# An antibody meets an ArsR regulator

Let's begin with an asparagine. It sits on a helix of our target, an ArsR-family transcriptional regulator from Burkholderiales, and the heavy-chain loops of our starting antibody Fv gather around it.

Here is the target: MTSDTLDPLLHQPLRTQIAAYLAGAGEATFSDLKRLLGVSDGNLDAHLKKLLAADYVSARKSGDGPRQQTVYALTANGREALRGYVAALQGLIAFAQPDNAAPEPPDAVRAVKA

And here is the starting antibody: VH: QVQLVQSGAEVKKPGASVKVSCKASGYTFTIQMINWVRQAPGQGLEWMGWIALYDGSTNYAQKVQGRVTMTADTSTSTAYMDLRSLRSDDTAVYYCARLDTSEGLDRMDVWGQGTTVTVSS VL: DIVMTQTPLSLSVTPGQPASISCKSSQSVVRDDDYNRLYWYLQKPGQPPQLLIYKGSNRFSGVPDRFSGSGSGTDFTLKISRVEAEDVGIYYCMQMVLSTPTFGQGTKVEIK

Predicted structure:
């Protein structure tokens, strides 16, 4: 496994964190993500736009009247992409440990979470 | 005393490139953003793009997309704006500005002194 | 992009008198909270812009209390309660609600 096999959309510090958080929490508002990540509105918006354009994340309105919020969640495609990204990282970790005799490191790369 | 100090004035011909530097001091460079804003003679402020130092991401204004590259050297705390294929309407003062993101405030609070770029035949 | 429209584009004010500048955005500058991502800058002659007001109504450090910002959503106002000679310059509103900041056209404030 090389860096060429890592999903370039998820292989980015902020986008990794966004995807991982949404996978665990289910969903989040823009303000939730901003508070968690400690980044500017513009930077977070730019990363969310990239995830939305790739259909890794979806957005929906929640609430009623003037208090509606945009709520973000992983799509099925986003969840699958994150699983593949984690599997690719696991493959790199196994390769980087020459003292451990892994049975078949490249063929045994699997997602470690549901 | 947060400071942004920019490189000196440049005179260029159409079709050339210019690289403006912006050296930061007095704060932790890698946790903030640098915005680039230009001002043509007698005109208003025009945002050109930003670079987020902590993740290296960039965002460019549509008008200069494809002609601009924003970079940084963290070892020297210096941001750079490289504008290519210069035209006479790129004549402007170019400013760098720090975006302070602490506590969710998101403020362009410190600006460089400006770099005059003149593009003429 | 969000268009920011300032009025008036020029103001001539007797020293000691108030001044008021309007800024209207083509879209709301609020997200899923109450914070207005609206900023006011002053550019004095020959100087870079300086921050006056952030998040709609908060004065930046060192800005005199004669400056105040108000408004919400799409309509904002900068007020100077008593204009002084050092307040001469061009005032800009700016939004940073999305990934692309945009500025108003500027309002030139002069002393008559």
């Amino acid at each position: 496994m090389t860096s060429d096999t890592l999903d370039p959309l998820l292989h980015q510090p902020l986008r990794t964190q966004i995807a991982a958080y949404l996978a665990g929490a289910g969903e989040a508002t823009f303000s939730d993500l901003k508070r968690l990540l400690g980044v500017s509105d513009g930077n977070l918006d730019a990363h969310l736009k990239k995830l939305l354009a790739a259909d890794y994340v979806s957005a929906r309105k929640s609430g009623d009247g003037p208090r509606q919020q945009t709520v973000y969640a992983l799509t099925a495609n986003g969840r699958e992409a994150l699983r593949g990204y984690v599997a690719a990282l696991q493959g790199l970790i196994a390769f980087a440990q020459p003292d451990n005799a892994a049975p078949e490191p490249p063929d045994a790369v699997r997602a470690v979470k549901a | 005393q947060v400071q942004l100090v920019q490189s000196g004035a440049e005179v260029k011909k159409p079709g050339a490139s210019v690289k403006v530097s912006c050296k930061a001091s007095g704060y932790t460079f890698t946790i903030q953003m640098i915005n680039w804003v230009r001002q043509a003679p007698g005109q208003g402020l025009e945002w050109m793009g930003w670079i987020a130092l902590y993740d290296g991401s960039t965002n460019y204004a549509q008008k200069v997309q494809g002609r601009v590259t924003m970079t940084a050297d963290t070892s020297t705390s210096t941001a750079y704006m490289d504008l290519r294929s210069l035209r006479s309407d790129d004549t402007a003062v170019y400013y760098c500005a720090r975006l302070d993101t602490s506590e969710g405030l998101d403020r362009m609070d410190v600006w460089g002194q400006g770099t005059t770029v003149t593009v003429s035949s | 992009d969000i268009v920011m429209t300032q009025t008036p584009l020029s103001l001539s004010v007797t020293p000691g008198q108030p001044a008021s500048i309007s800024c209207k955005s083509s879209q709301s500058v609020v997200r899923d909270d109450d914070y207005n991502r609206l900023y006011w800058y002053l550019q004095k002659p020959g100087q870079p812009p300086q921050l006056l007001i952030y998040k709609g109504s908060n004065r930046f450090s060192g800005v005199p209390d004669r400056f105040s910002g108000s408004g919400s959503g799409t309509d904002f106002t900068l007020k100077i309660s008593r204009v002084e000679a050092e307040d001469v310059g061009i005032y800009y509103c700016m939004q940073m609600v999305l990934s692309t900041p945009t500025f108003g056209q500027g309002t030139k404030v002069e002393i008559k």

Numbering runs sequentially along each chain, which makes that asparagine target N43. Every structure and binding effect we discuss is computed rather than measured. Each variant is built on the running best and compared with it.

## The loops around the target helix

We start with heavy-chain G56D + light-chain P101Y, in CDR-H2 and CDR-L3. Neither original residue touches the target consistently. The modelled interface improves, and we keep both mutations. The new side chains make no lasting contact either, but the antibody shifts, and heavy-chain D55 forms a salt bridge with target R15. The benefit may therefore be indirect.

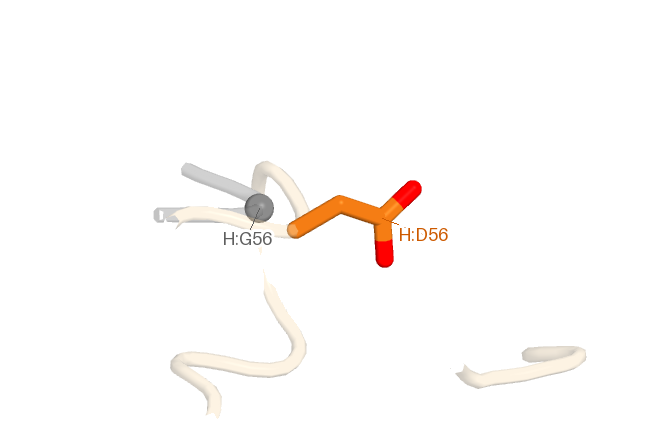
Heavy-chain G56D, old side chain in gray and new in orange, with no target residue near enough to appear in blue. Throughout, dashed lines are the polar contacts of just the one model drawn; the description keeps to bonds found in a majority of the models.

Next comes heavy-chain N59S + light-chain R31Y. The asparagine rests against target K49, while the CDR-L1 arginine touches target F30 and pairs with target D45. This variant is a poorer predicted binder. In a shifted pose, tyrosine still meets F30, but the K49 contact and the D45 salt bridge disappear. We cannot tell which mutation is responsible.

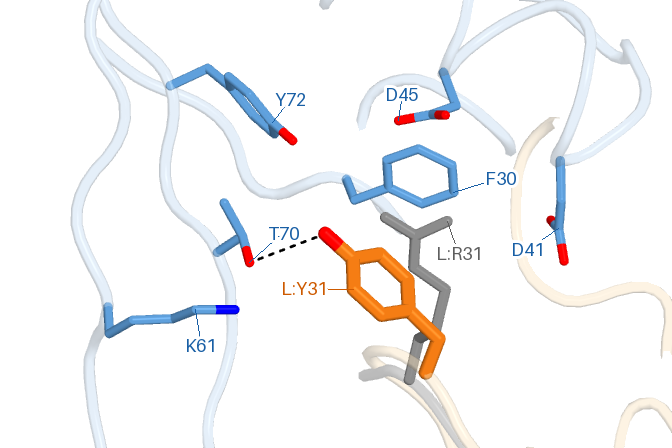
Light-chain R31Y beside target F30, D41 and D45.

Now consider heavy-chain T101N + light-chain L98G. The CDR-H3 threonine lies against target S40 and N43, and the leucine only grazes target D45. Predicted affinity hardly moves, so the running best stays. The new asparagine hydrogen-bonds to the backbone of target G38, but the pose shifts, and gains and losses may cancel.

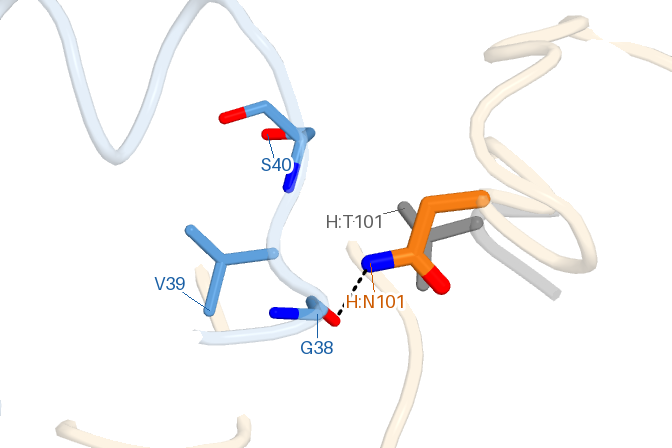
Heavy-chain T101N with target G38, V39 and S40.

## The charged borders of the site

In CDR-H2, heavy-chain D55R + S57T replaces the aspartate paired with target R15 and the serine touching target K50. The modelled interface deteriorates sharply, and no reliable pose emerges. Putting a positive charge near the target's arginine and lysine plausibly causes repulsion, though the threonine may contribute.

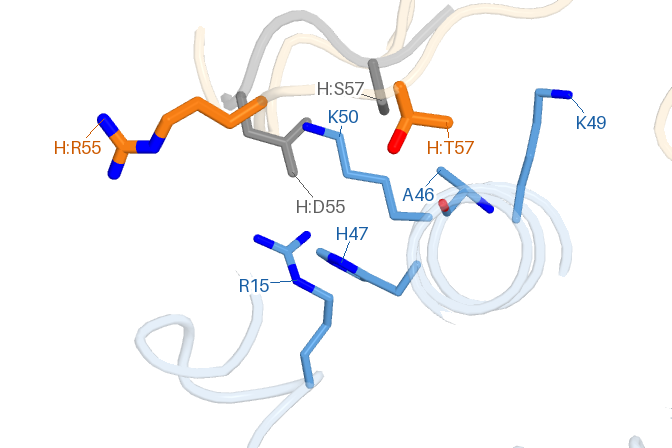
Heavy-chain D55R + S57T laid onto the earlier pose, near target R15, H47 and K50.

What about heavy-chain N59R + T101S + light-chain R37Q? The asparagine touches target K49, the threonine meets target S40 and N43, and the arginine pairs with target D41. Predicted affinity decreases steeply. Without a trustworthy pose we can only speculate, but a positive charge beside K49 and a lost partner for D41 are both candidates.

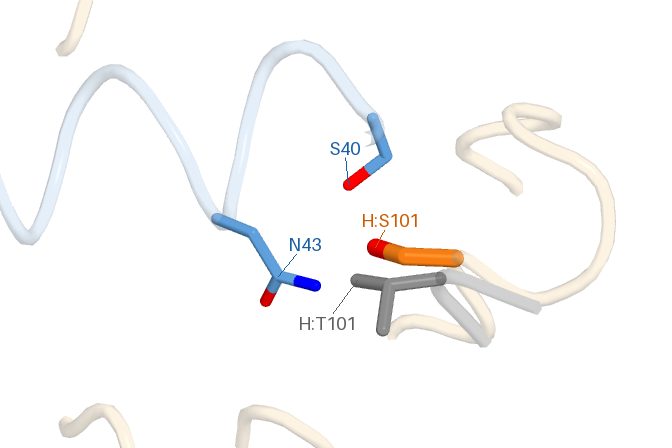
Heavy-chain T101S laid onto the earlier pose, with target S40 and N43.

Take heavy-chain D55Q + light-chain D32H + V97Y. The heavy-chain aspartate pairs with target R15, the light-chain aspartate hydrogen-bonds to target T29, S31 and the F30 backbone, and the valine has no stable contact. We get a much poorer predicted binder, which cannot be placed with confidence. Removing both carboxylates probably disrupts polar contacts on either side of the site.

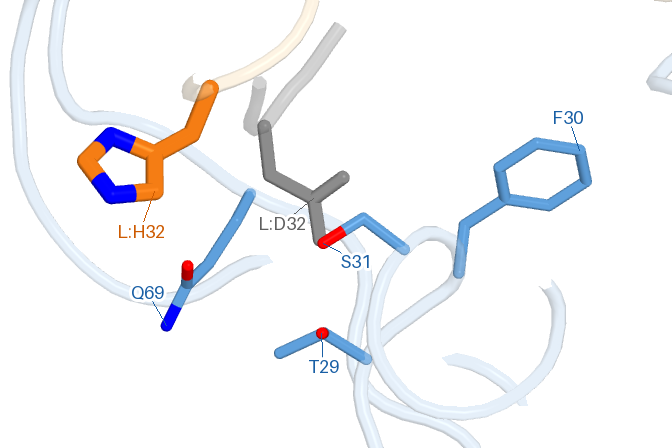
Light-chain D32H laid onto the earlier pose, facing target T29, F30, S31 and Q69.

## Along the helix, from target S40 to K50

We turn to heavy-chain M33D + S57D + light-chain T100V. The CDR-H1 methionine lies against target G42, the serine touches target K50, and the threonine has no regular partner. Predicted affinity increases, and all three mutations carry forward.

As the pose adjusts, heavy-chain D33 hydrogen-bonds to target S40, and heavy-chain D57 touches target H47 and forms a salt bridge with K50. The valine makes no lasting contact. Carboxylates suit hydroxyl and lysine partners, which may explain the gain, but no mutation is tested alone.

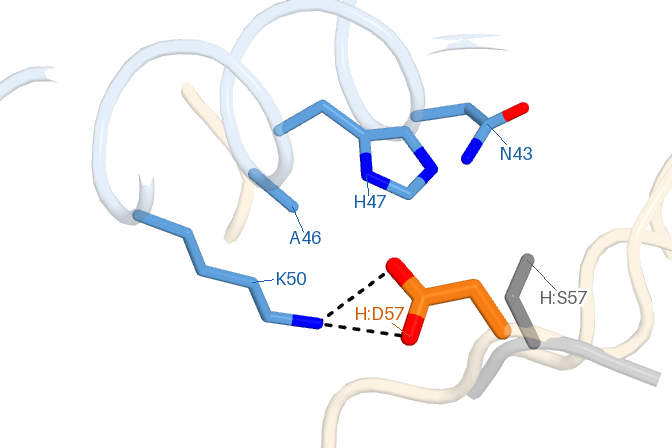
Heavy-chain S57D with target N43, A46, H47 and K50.

Heavy-chain D57I + D106T changes that new partner of target K50, along with a CDR-H3 aspartate that pairs with target K34 and hydrogen-bonds to the target D41 backbone. The modelled interface deteriorates badly. Isoleucine still touches target H47, and threonine hydrogen-bonds to K34 and D41, but both salt bridges are gone. Neutral contacts may be inadequate replacements at one or both positions.

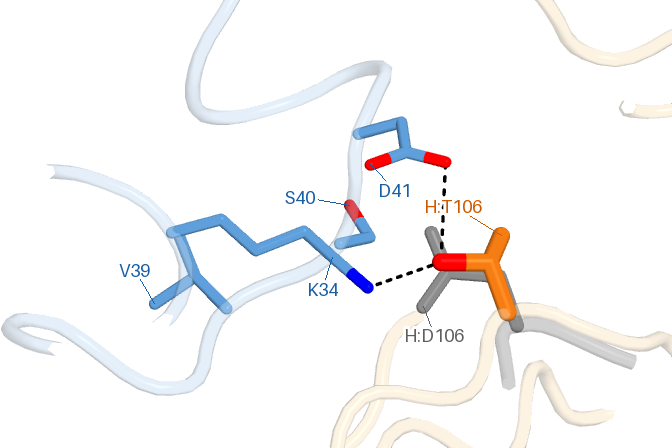
Heavy-chain D106T among target K34, V39, S40 and D41.

Across the interface we have light-chain R37K + S99K + Y101A. The arginine pairs with target D41, the serine hydrogen-bonds to target D45 and K49, and the tyrosine now touches target G42. Here predicted affinity decreases. Light-chain K37 preserves the salt bridge, while the alanine loses touch. Light-chain K99 gives up the serine's hydrogen bonds and brings a positive charge near target K49, making it the likeliest cause.

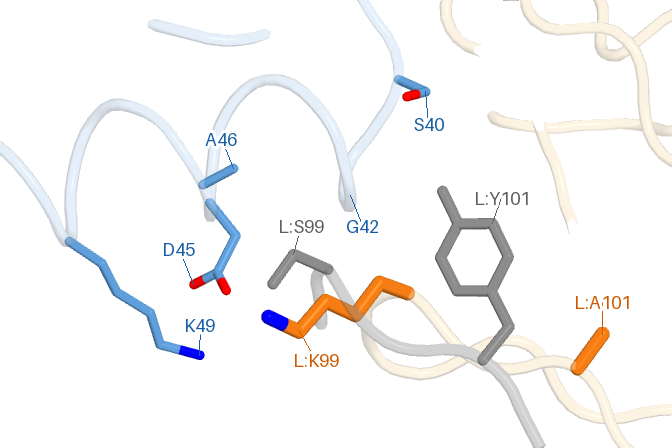
Light-chain S99K + Y101A near target G42, D45, A46 and K49.

## CDR-H2 and the light-chain flank

Consider heavy-chain D55H + D106E + light-chain D32I. At this point heavy-chain D55 hydrogen-bonds to target Q12 and H47, heavy-chain D106 pairs with target K34, and light-chain D32 bonds to target T29 through S31. The result is a far poorer predicted binder, with no dependable pose. Isoleucine's side chain cannot hydrogen-bond, histidine lacks the negative charge, and glutamate reaches farther, so any of them could matter.

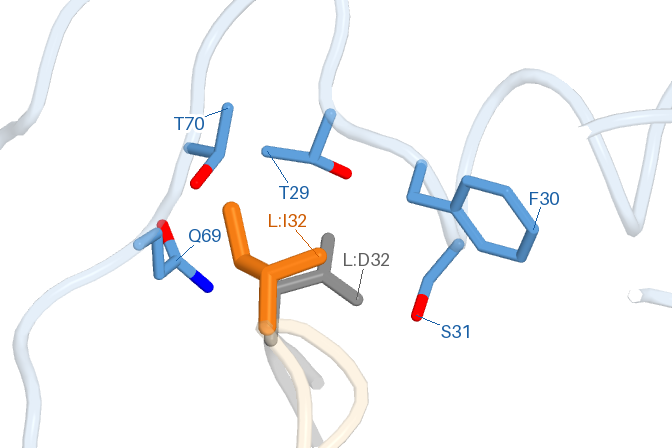
Light-chain D32I laid onto the earlier pose, with target T29, F30, S31, Q69 and T70.

Heavy-chain D57S + E103D + light-chain P101 restored by Y101P brings back two starting residues. The outgoing aspartate pairs with target K50, the glutamate has no consistent contact, and the tyrosine touches target G42. Predicted affinity is essentially unchanged, and we leave these mutations behind. Serine hydrogen-bonds to target N43, perhaps compensating for the missing salt bridge.

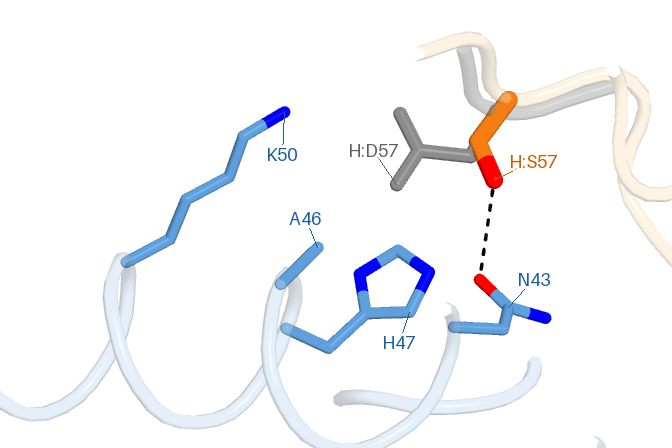
Heavy-chain D57S beside target N43, A46, H47 and K50.

Now take heavy-chain Y54I + light-chain R31F. The tyrosine touches target L14 and V39 and hydrogen-bonds to target Q17, while the arginine meets target F30 and pairs with target D45. This is a better predicted binder, and it becomes the running best.

Isoleucine keeps the V39 contact, phenylalanine sits against F30, and light-chain D32 moves its hydrogen bonding to target T70. Matching nonpolar surfaces may help, as may that rearrangement, though we cannot divide the credit. The D45 salt bridge appears dispensable here.

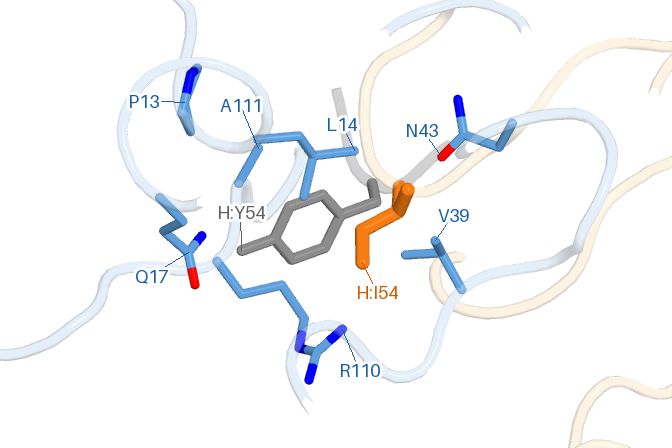
Heavy-chain Y54I near target L14, Q17, V39 and N43.

Next is heavy-chain D57S + light-chain L98G + Y101I. The aspartate pairs with target K50, the leucine now rests on target F30 and D45, and the tyrosine just brushes target G42. The modelled interface holds level, and the running best stands. Serine again finds target N43, glycine makes only glancing contact, and isoleucine has no fixed partner. These positions seem to tolerate some change.

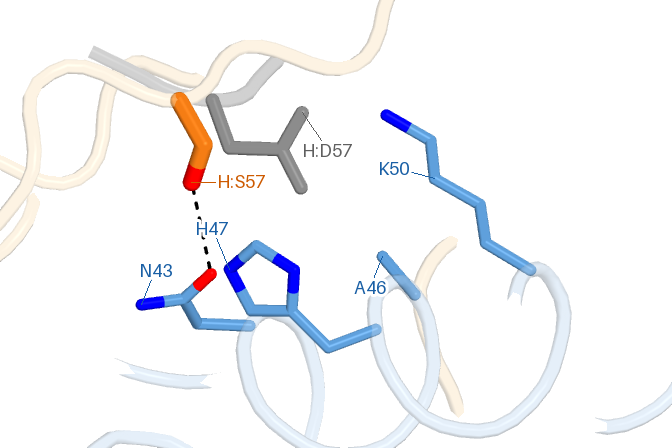
Heavy-chain D57S with target N43, H47 and K50 alongside.

With heavy-chain D55T + light-chain D34S, we replace two aspartates. The first hydrogen-bonds to target Q12, N43 and H47, while the second has no persistent contact. Predicted affinity decreases greatly. The pose shifts, threonine only skims those partners, and serine remains unengaged. The lost heavy-chain hydrogen bonds are the probable cause, consistent with every other variant that replaces D55.

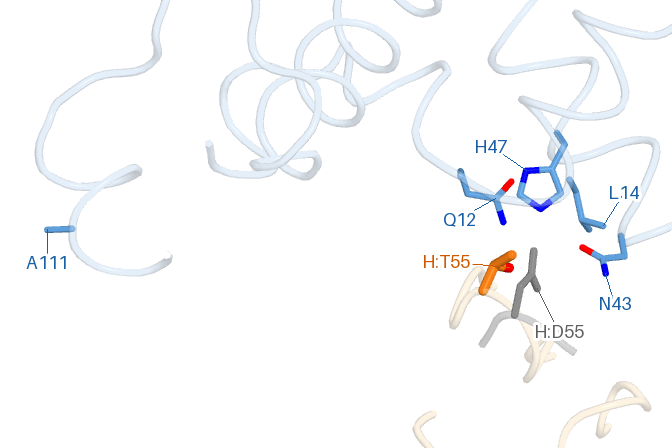
Heavy-chain D55T facing target Q12, L14, N43 and H47.

Consider heavy-chain L53W + D56Y + light-chain D32A. Neither heavy-chain residue is in regular contact, whereas the light-chain aspartate touches target Q69 and hydrogen-bonds to target T70. The modelled interface deteriorates. The new aromatics find no stable partner. Alanine touches target F30 and makes a backbone hydrogen bond with T70, but the missing carboxylate probably costs more than these contacts return.

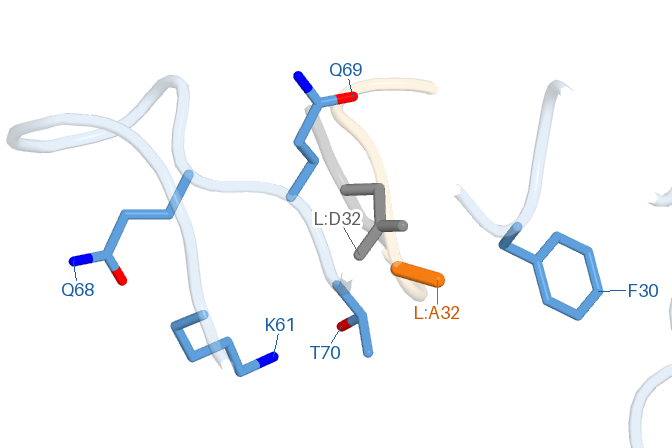
Light-chain D32A near target F30, Q69 and T70.

## The interface as a whole

Our overall best carries heavy-chain M33D + Y54I + G56D + S57D and light-chain R31F + T100V + P101Y. It is a far better predicted binder than the start, although confidence in its modelled interface is only moderate.

Here is its sequence: VH: QVQLVQSGAEVKKPGASVKVSCKASGYTFTIQDINWVRQAPGQGLEWMGWIALIDDDTNYAQKVQGRVTMTADTSTSTAYMDLRSLRSDDTAVYYCARLDTSEGLDRMDVWGQGTTVTVSS VL: DIVMTQTPLSLSVTPGQPASISCKSSQSVVFDDDYNRLYWYLQKPGQPPQLLIYKGSNRFSGVPDRFSGSGSGTDFTLKISRVEAEDVGIYYCMQMVLSVYTFGQGTKVEIK

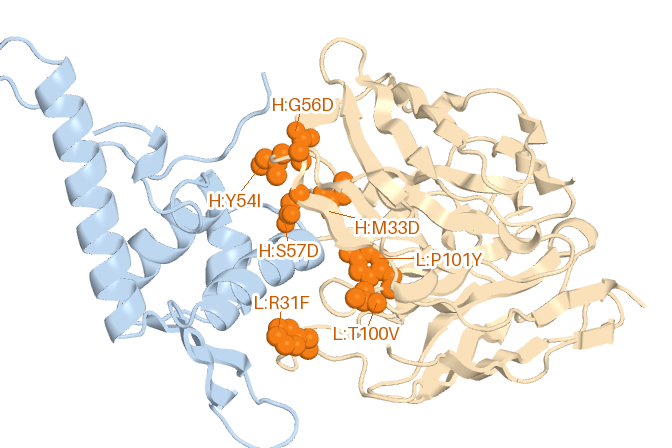
The whole complex, with the target pale blue, the antibody pale orange and side chains that differ from the start as orange spheres.

So what does this target want? The predictions favor well-placed aspartates. The strongest case is heavy-chain D55, facing target Q12, N43 and H47. Light-chain D32 near target T70 and heavy-chain D106 beside target K34 follow, and heavy-chain D33 offers a partner for target S40. Because mutations always come in groups, these assignments remain inferences.

Around that polar core, the favored design places nonpolar heavy-chain I54 against target V39 and light-chain F31 against target F30, with heavy-chain W50 over the helix. It keeps a positive charge at light-chain 37 for target D41 and a small hydrogen-bonding side chain at light-chain 99. Heavy-chain 57 accepts aspartate or serine, and light-chain 98 and 101 allow some freedom.

The predictions discourage replacing the key aspartates, or pointing new positive charges toward target R15, K49 and K50.